# Nanobody edits against an archaeal thiamine-binding protein domain

The target was a thiamine-binding protein domain-containing protein from Archaea.

Target sequence: MVVVVELSVVPLGLGPSVSRLIAEGIKELERRGVKYQLTPMSTVYEASSVEEAFEAAKAVHEAIFKAGAVRLVTTVKVDDRRDVERKRMEEKVEAVRKILGES

Starting nanobody (VHH) sequence: QVQLVESGGGLAKPGGSLRLSCVATGTTKPILQMGWYRQAPGKDRELVAEIFRQGLINYADSVKGRFTISRDDAKNAVYLQMSDLKSEDTAVYYCNIEVRRGPEGSGDMDEYWGQGTRVTVSS

Here is the predicted structure of the unmutated complex.
């Protein structure tokens, strides 16, 4: 089961150029082996459970404080679908191949 | 035993270029972070550039636009292309890597350092 997370951390009370602080947080995702993608407004990542989703968000948040942040506003949006069986991209490709091969 | 071998340092004039190389041996585990730090006489060691396995790159403000970091995972190598060199870039440059020690997700890392390669920029 895969949970998709959108994470935004906004440092407050510092001058311009907070990119180094944000990068320190993203390093936590790298070190934990979390699959992520950066966007202009946020970081999107995958987790195997809601617990892991929030632990990763916490790790990013704390790392940015350790890097010198003095105030953070952190937004965590979690897409946790339990009403359908979530399929990975590879499984969807396999299913389409079976349909095409049968036709 | 992990070993880091740096090369490419030396003497350059202002405005010149050098390319640093560092090759890691002695590990079969994926290298998560590869980077370059530098230390000038009488100063603390500072990060110059680093690159992560998923493509995150981080540069010190003082080198942005002048230096480019890259990695080759097939060779376990990291490179620093230094352009538009300035006297302020004079330092010993150290290769640094982080390798995961524990299971995926643990955050436990082993850190390794090279012996350093000297870069001197003077007229």
């Amino acid at each position: 089961m895969v949970v998709v997370v959108e994470l935004s951390v906004v440092p407050l009370g510092l001058g311009p150029s907070v990119s180094r602080l944000i990068a320190e947080g993203i390093k936590e995702l790298e070190r934990r082996g979390v699959k992520y993608q950066l966007t202009p407004m946020s970081t999107v990542y995958e987790a195997s459970s809601v617990e892991e989703a929030f632990e990763a968000a916490k790790a990013v948040h704390e790392a940015i404080f350790k890097a010198g942040a003095v105030r953070l506003v952190t937004t965590v949006k979690v897409d946790d679908r339990r009403d359908v069986e979530r399929k990975r991209m590879e499984e969807k490709v396999e299913a389409v191949r079976k349909i095409l091969g049968e036709s | 035993q992990v070993q880091l071998v740096e090369s490419g340092g030396g003497l350059a004039k202002p405005g010149g270029s050098l390319r640093l190389s560092c090759v890691a041996t002695g590990t079969t585990k994926p290298i998560l972070q590869m980077g370059w730090y530098r230390q000038a006489p009488g100063k603390d060691r500072e990060l110059v550039a680093e690159i992560f396995r998923q493509g995150l790159i981080n540069y010190a403000d003082s080198v942005k636009g002048r230096f480019t970091i890259s990695r080759d995972d097939a060779k376990n190598a990291v490179y620093l292309q230094m352009s538009d060199l300035k006297s302020e870039d004079t330092a010993v440059y150290y290769c640094n890597i982080e390798v995961r020690r524990g299971p995926e997700g643990s955050g436990d890392m082993d850190e390794y350092w090279g012996q350093g390669t000297r870069v001197t920029v003077s007229s």

All structures and binding outcomes described here were computed, and none was measured.

## CDR2 and the target's Ile26 and Lys27

The first design carried L56I in the binder's CDR2 (numbering is sequential along each chain), and its predicted effect on binding was strongly unfavorable. Leu56 had rested against target Ile26 and Lys27, whereas the variant could not be placed reliably on the target. Isoleucine is as hydrophobic as leucine but branches closer to the backbone, which suggested that shape mattered here. The starting sequence remained the working design.

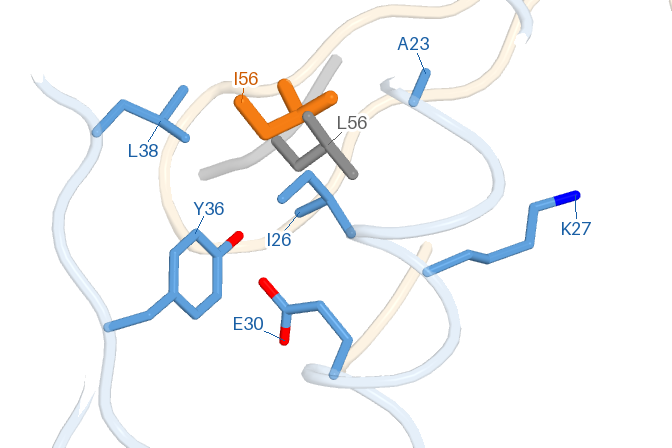
L56I beside target Ile26 and Lys27, with the old side chain in gray, the new one in orange and target residues in blue. The close-ups each come from a single predicted structure, whose polar contacts are dashed; the description keeps to bonds found in a majority of the models.

In silico, the affinity of the next design, L56N, declined steeply relative to the working design. No dependable binding arrangement emerged. Asparagine roughly keeps leucine's branching but offers a polar amide to the hydrocarbon of target Ile26 and Lys27. Together, the two edits implied that the site needed both leucine's shape and its nonpolar surface.

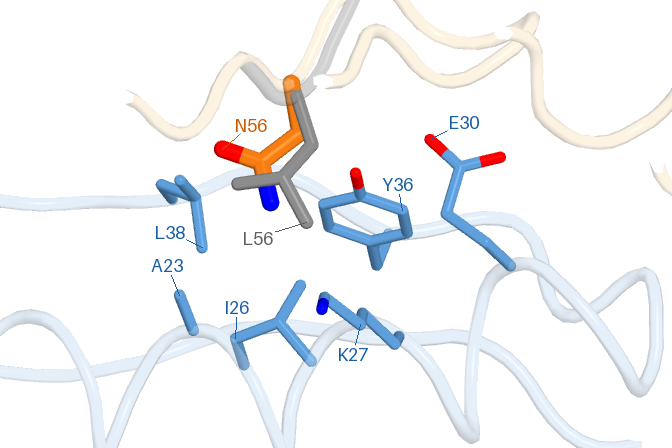
L56N laid onto the earlier design's pose, near target Ile26, Lys27 and Leu38.

## The loops around the target's Glu30

For R100P in CDR3, the affinity prediction showed no real departure from the working design. Arg100 had only grazed the target from Glu30 to Gly33, and proline made no lasting contact. Losing a charge and restricting the backbone had little apparent cost, so this side chain probably contributed little. The edit was not carried forward.

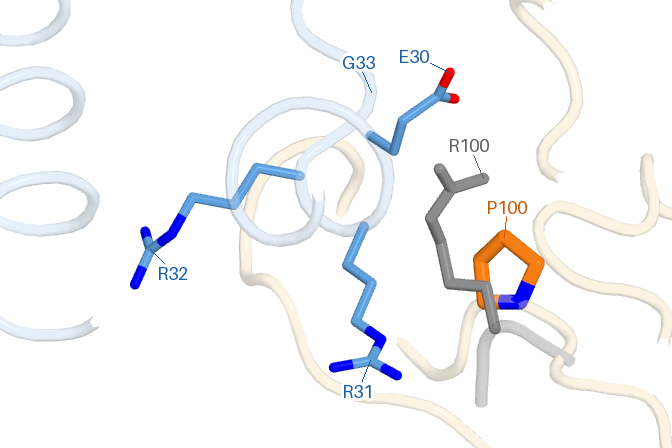
R100P with target Glu30, Arg31, Arg32 and Gly33.

The F52R design, set against the working design, was modelled as a far weaker binder. The ring of Phe52 in CDR2 had lain against target Lys27 and Glu30; with arginine, the complex became uncertain. Although those target residues are charged, their carbon stems offer a nonpolar surface, which a flat ring probably covered better than a flexible, charged chain.

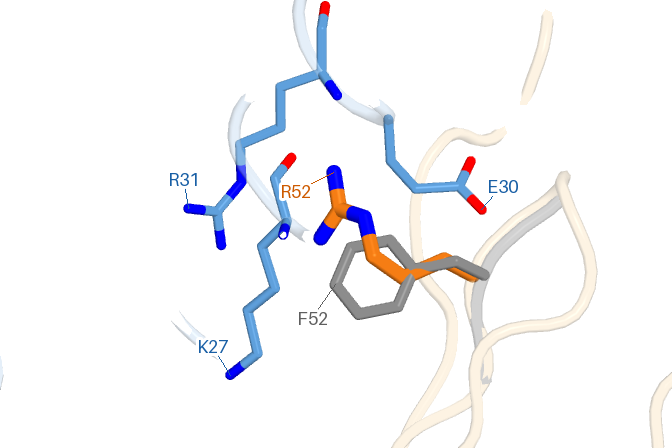
F52R superimposed on the earlier design's pose, with target Lys27, Glu30 and Arg31.

Introduced into CDR2, R53E severely compromised the predicted affinity. Arg53 had made only marginal contact with target Glu30, and the variant found no settled position. So light a contact did not explain so large a loss, although putting a negative charge in place of a positive one near Glu30 may have caused repulsion.

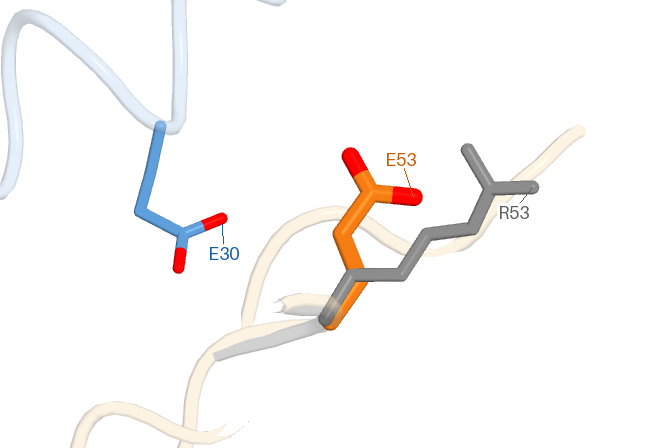
R53E laid onto the earlier design's pose beside target Glu30.

The affinity of the Q33I design was estimated to be higher than that of the working design. Gln33 in CDR1 had lacked a consistent partner, whereas isoleucine sat against target Lys27 and Glu30. Binder Phe52 also reached target Ile26, and the backbone of binder Arg53 gained a hydrogen bond to target Glu30. The added nonpolar surface plausibly covered the target's side-chain stems and helped seat CDR2. Q33I became part of the working design.

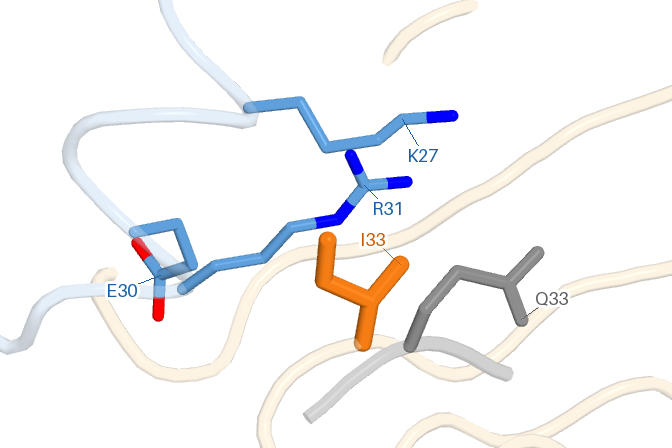
Q33I with target Lys27, Glu30 and Arg31.

## CDR2 between the target's helix and strand

The computed effect of Q54R on binding was very unfavorable. Binder Gln54 had leaned on target Glu30 and Tyr36, hydrogen bonding through its backbone to Glu30 and through its side chain to the backbone of target Val34. The arginine variant gave no trustworthy complex. Its longer side chain can donate hydrogen bonds, but probably could not reproduce the amide's geometry.

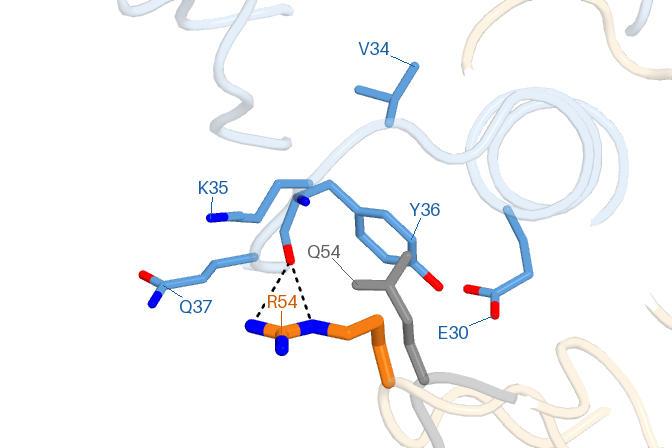
Q54R near target Glu30, Val34, Lys35 and Tyr36.

With Q54F, modelled affinity fell far below that of the working design, and the binder's placement was unresolved. Phenylalanine could in principle lie against target Tyr36, but its ring cannot replace the hydrogen bond to the Val34 backbone. Both replacements pointed to a need for a polar group of glutamine's size and reach.

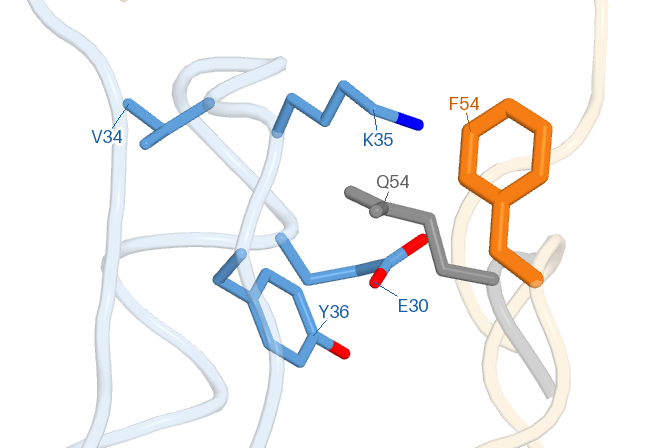
Q54F superimposed on the earlier design's pose, near target Glu30, Val34 and Tyr36.

Compared with the working design, F52N was predicted to be a much weaker binder. Binder Phe52 by then touched target Ile26, Lys27 and Glu30, while the asparagine variant had no well-defined binding mode. A small, neutral amide fared poorly just as arginine had, suggesting that loss of the ring was the shared problem.

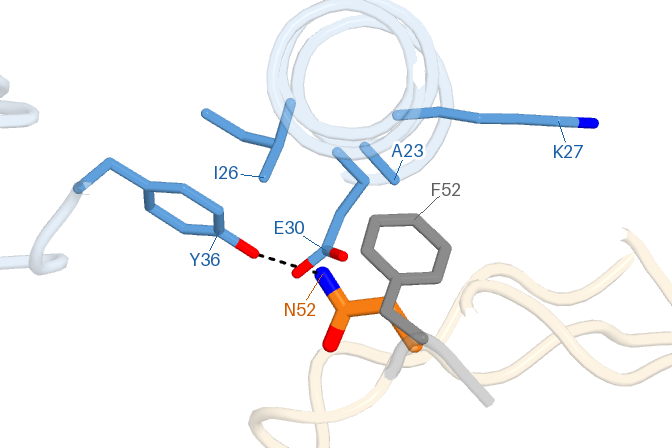
F52N with target Ile26, Lys27 and Glu30.

## CDR3 and CDR1 near the target's Arg31

Placing G107W in CDR3 gave a sharply reduced predicted affinity. Gly107 had just brushed target Arg31 and Arg32, and the variant's contacts could not be assigned with confidence. Tryptophan may have crowded the end of the target's helix, or the loop may have needed a backbone conformation that glycine adopts more easily.

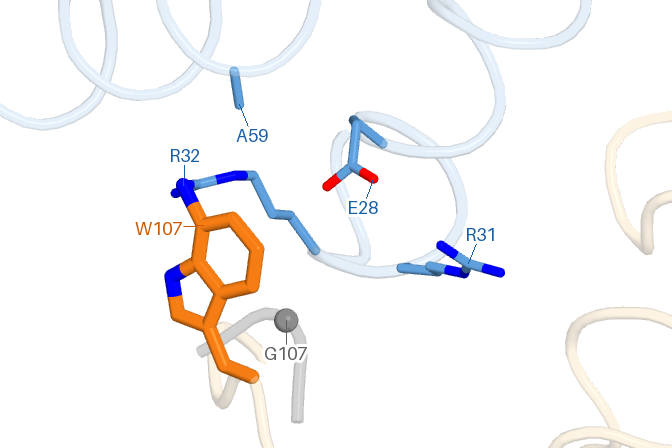
G107W near target Glu28, Arg31 and Arg32.

The estimated affinity of L32F, in CDR1, was far lower than that of the working design. Binder Leu32 had nestled against target Arg31, but no convincing complex formed with phenylalanine. Since both side chains are hydrophobic, the likelier difficulty was fitting a larger, rigid ring into the space.

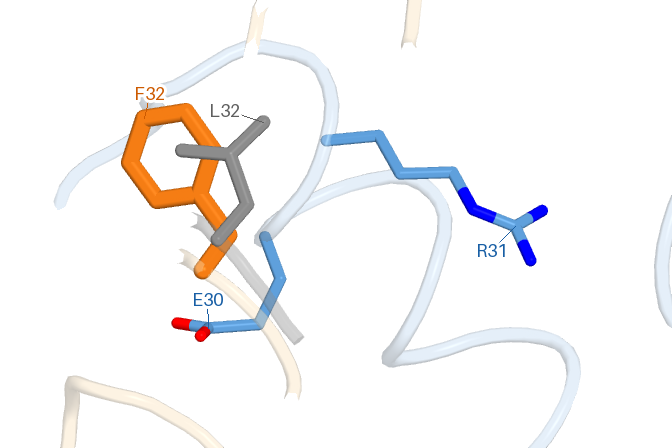
L32F beside target Glu30 and Arg31.

## CDR2 on the helix face

F52D had a strongly unfavorable predicted effect on binding. It removed the binder's ring from target Ile26, Lys27 and Glu30 and left the binder's orientation in doubt. Aspartate offers little nonpolar surface and might also repel Glu30. Positive, neutral and negative replacements had all fared badly, which argued for ring packing over any charge preference.

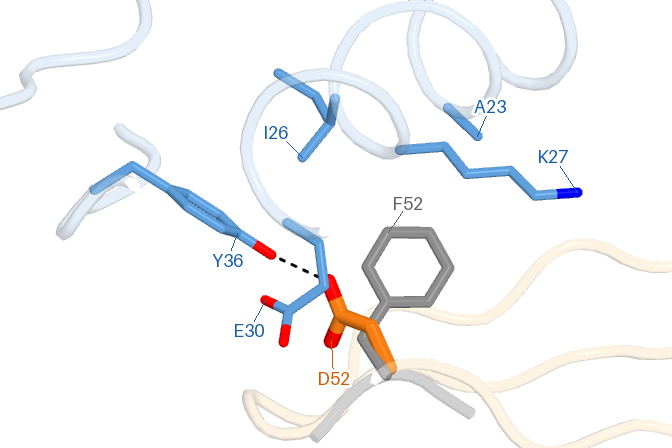
F52D with target Ile26, Lys27 and Glu30.

## CDR3 around the end of the helix

In silico, E104R improved affinity over the working design. Binder Glu104 had only skimmed target Arg32 and Gly33, whereas arginine formed a salt bridge with target Glu52. The backbone of binder Gly105 also gained a hydrogen bond to target Arg32. A long, positive side chain apparently suited this acidic partner and helped anchor the loop. E104R joined Q33I in the working design.

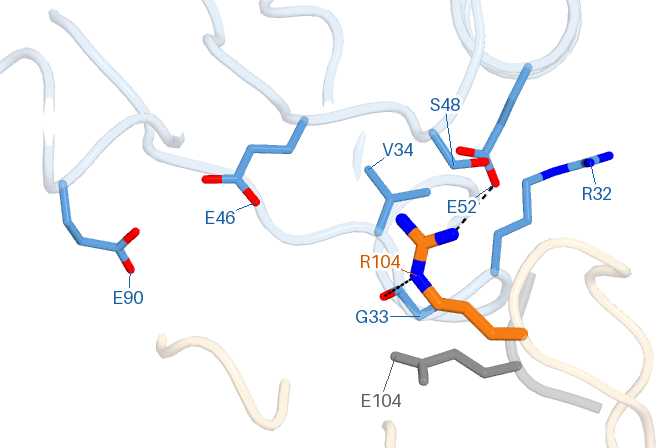
E104R with target Arg32, Gly33, Glu46 and Glu52.

For E98D, the affinity prediction was a large decline from the working design. Binder Glu98 had formed a salt bridge with target Arg31, and aspartate still formed it, so the contacts did not explain the result. With a side chain one carbon shorter, keeping that bridge may have strained the surrounding geometry.

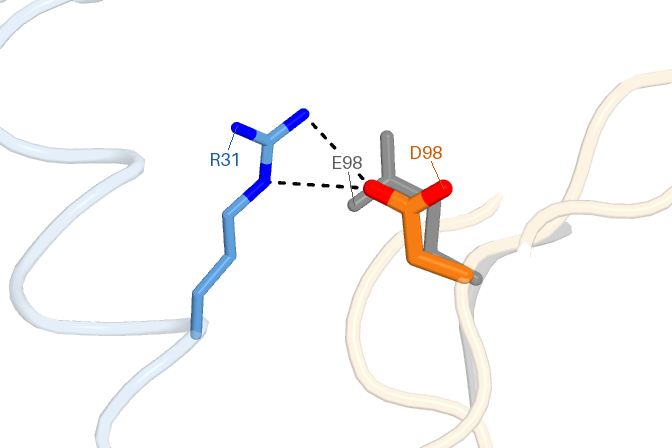
E98D beside target Arg31.

The M109Y design, set against the working design, was predicted to be a stronger binder. Binder Met109 had lain against target Arg31, and tyrosine kept the same partner. An aromatic ring can offer arginine a broad face and a cation–π interaction, a plausible but unconfirmed reason for the gain. M109Y was carried forward with Q33I and E104R.

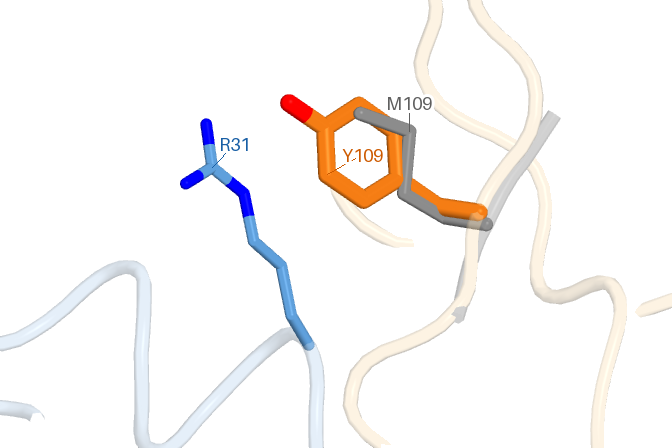
M109Y beside target Arg31.

Introduced at the same position, Y109K compromised the computed affinity. Lysine still lay along target Arg31, but brought a positive charge close to it. Repulsion and the loss of the ring could both have contributed, consistent with tyrosine's advantage over methionine. The working design kept Tyr109.

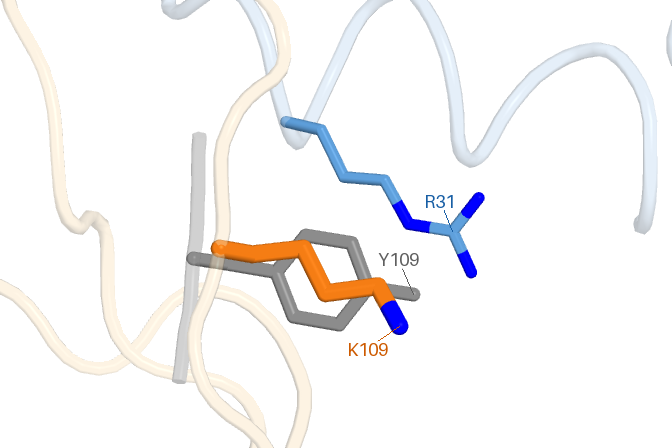
Y109K beside target Arg31.

## CDR2 near the target's Ala23 and Ile26

The affinity of the F52Y design was estimated to be lower than that of the working design. Tyrosine preserved the contacts with target Ile26, Lys27 and Glu30 and added a hydrogen bond to the backbone of target Ala23, while binder Leu56 gained contact with target Tyr36. These additions did not account for a decline; burying the hydroxyl may have cost more than its bond returned. The loss was milder than with the nonaromatic replacements, but Phe52 stayed.

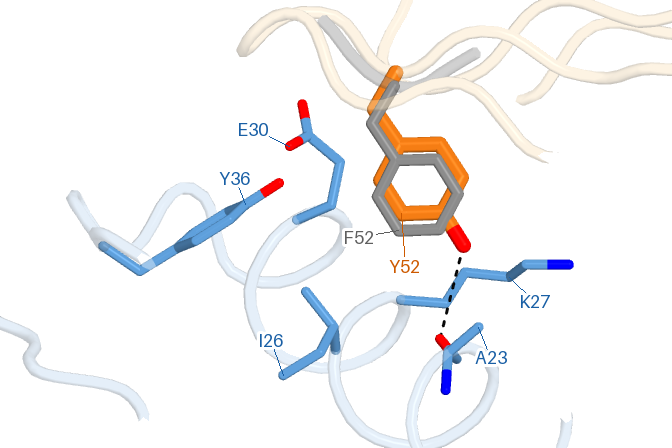
F52Y with target Ala23, Ile26, Lys27, Glu30 and Tyr36.

## The whole interface

The best design of the series combined Q33I, E104R and M109Y. Its predicted binding ranked far above that of the starting sequence, and its interface was modelled with moderate confidence.

Final sequence: QVQLVESGGGLAKPGGSLRLSCVATGTTKPILIMGWYRQAPGKDRELVAEIFRQGLINYADSVKGRFTISRDDAKNAVYLQMSDLKSEDTAVYYCNIEVRRGPRGSGDYDEYWGQGTRVTVSS

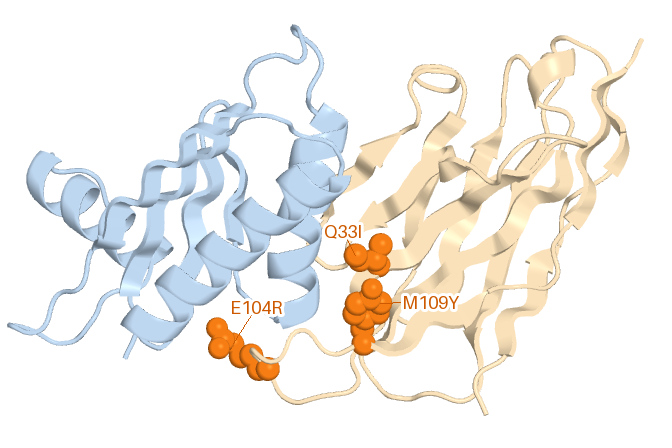
The whole final complex, with the target in pale blue, the binder in pale orange and the side chains that differ from the start as orange spheres.

The predictions favored nonpolar cover for the highly charged target helix. Binder Ile33 and Phe52 lay over target Lys27 and Glu30, with Phe52 also reaching Ile26, and binder Leu56 met target Ile26 and Leu38. Phenylalanine was the best residue tried at position 52, as leucine was at 56. Around target Arg31, the preferred binder residues were a leucine at 32, an aromatic tyrosine at 109 and a glutamate, with its full reach, at 98.

Specific polar contacts bordered this surface. The predictions favored glutamine at binder position 54, which hydrogen bonded to the backbone of target Val34 and Tyr36, and arginine at 104, which paired with target Glu52. Binder Glu50 formed a salt bridge with target Lys27, and binder Gly105 hydrogen bonded to target Arg32, although neither position was tested by an edit.

The changes to avoid in the binder, according to these predictions, were polar or charged groups at 52, earlier branching or an amide at 56, added bulk at 32, 54 or 107, and a shorter acid at 98. Like charges were also disfavored: a negative residue at 53 near target Glu30, or a positive one at 109 near target Arg31.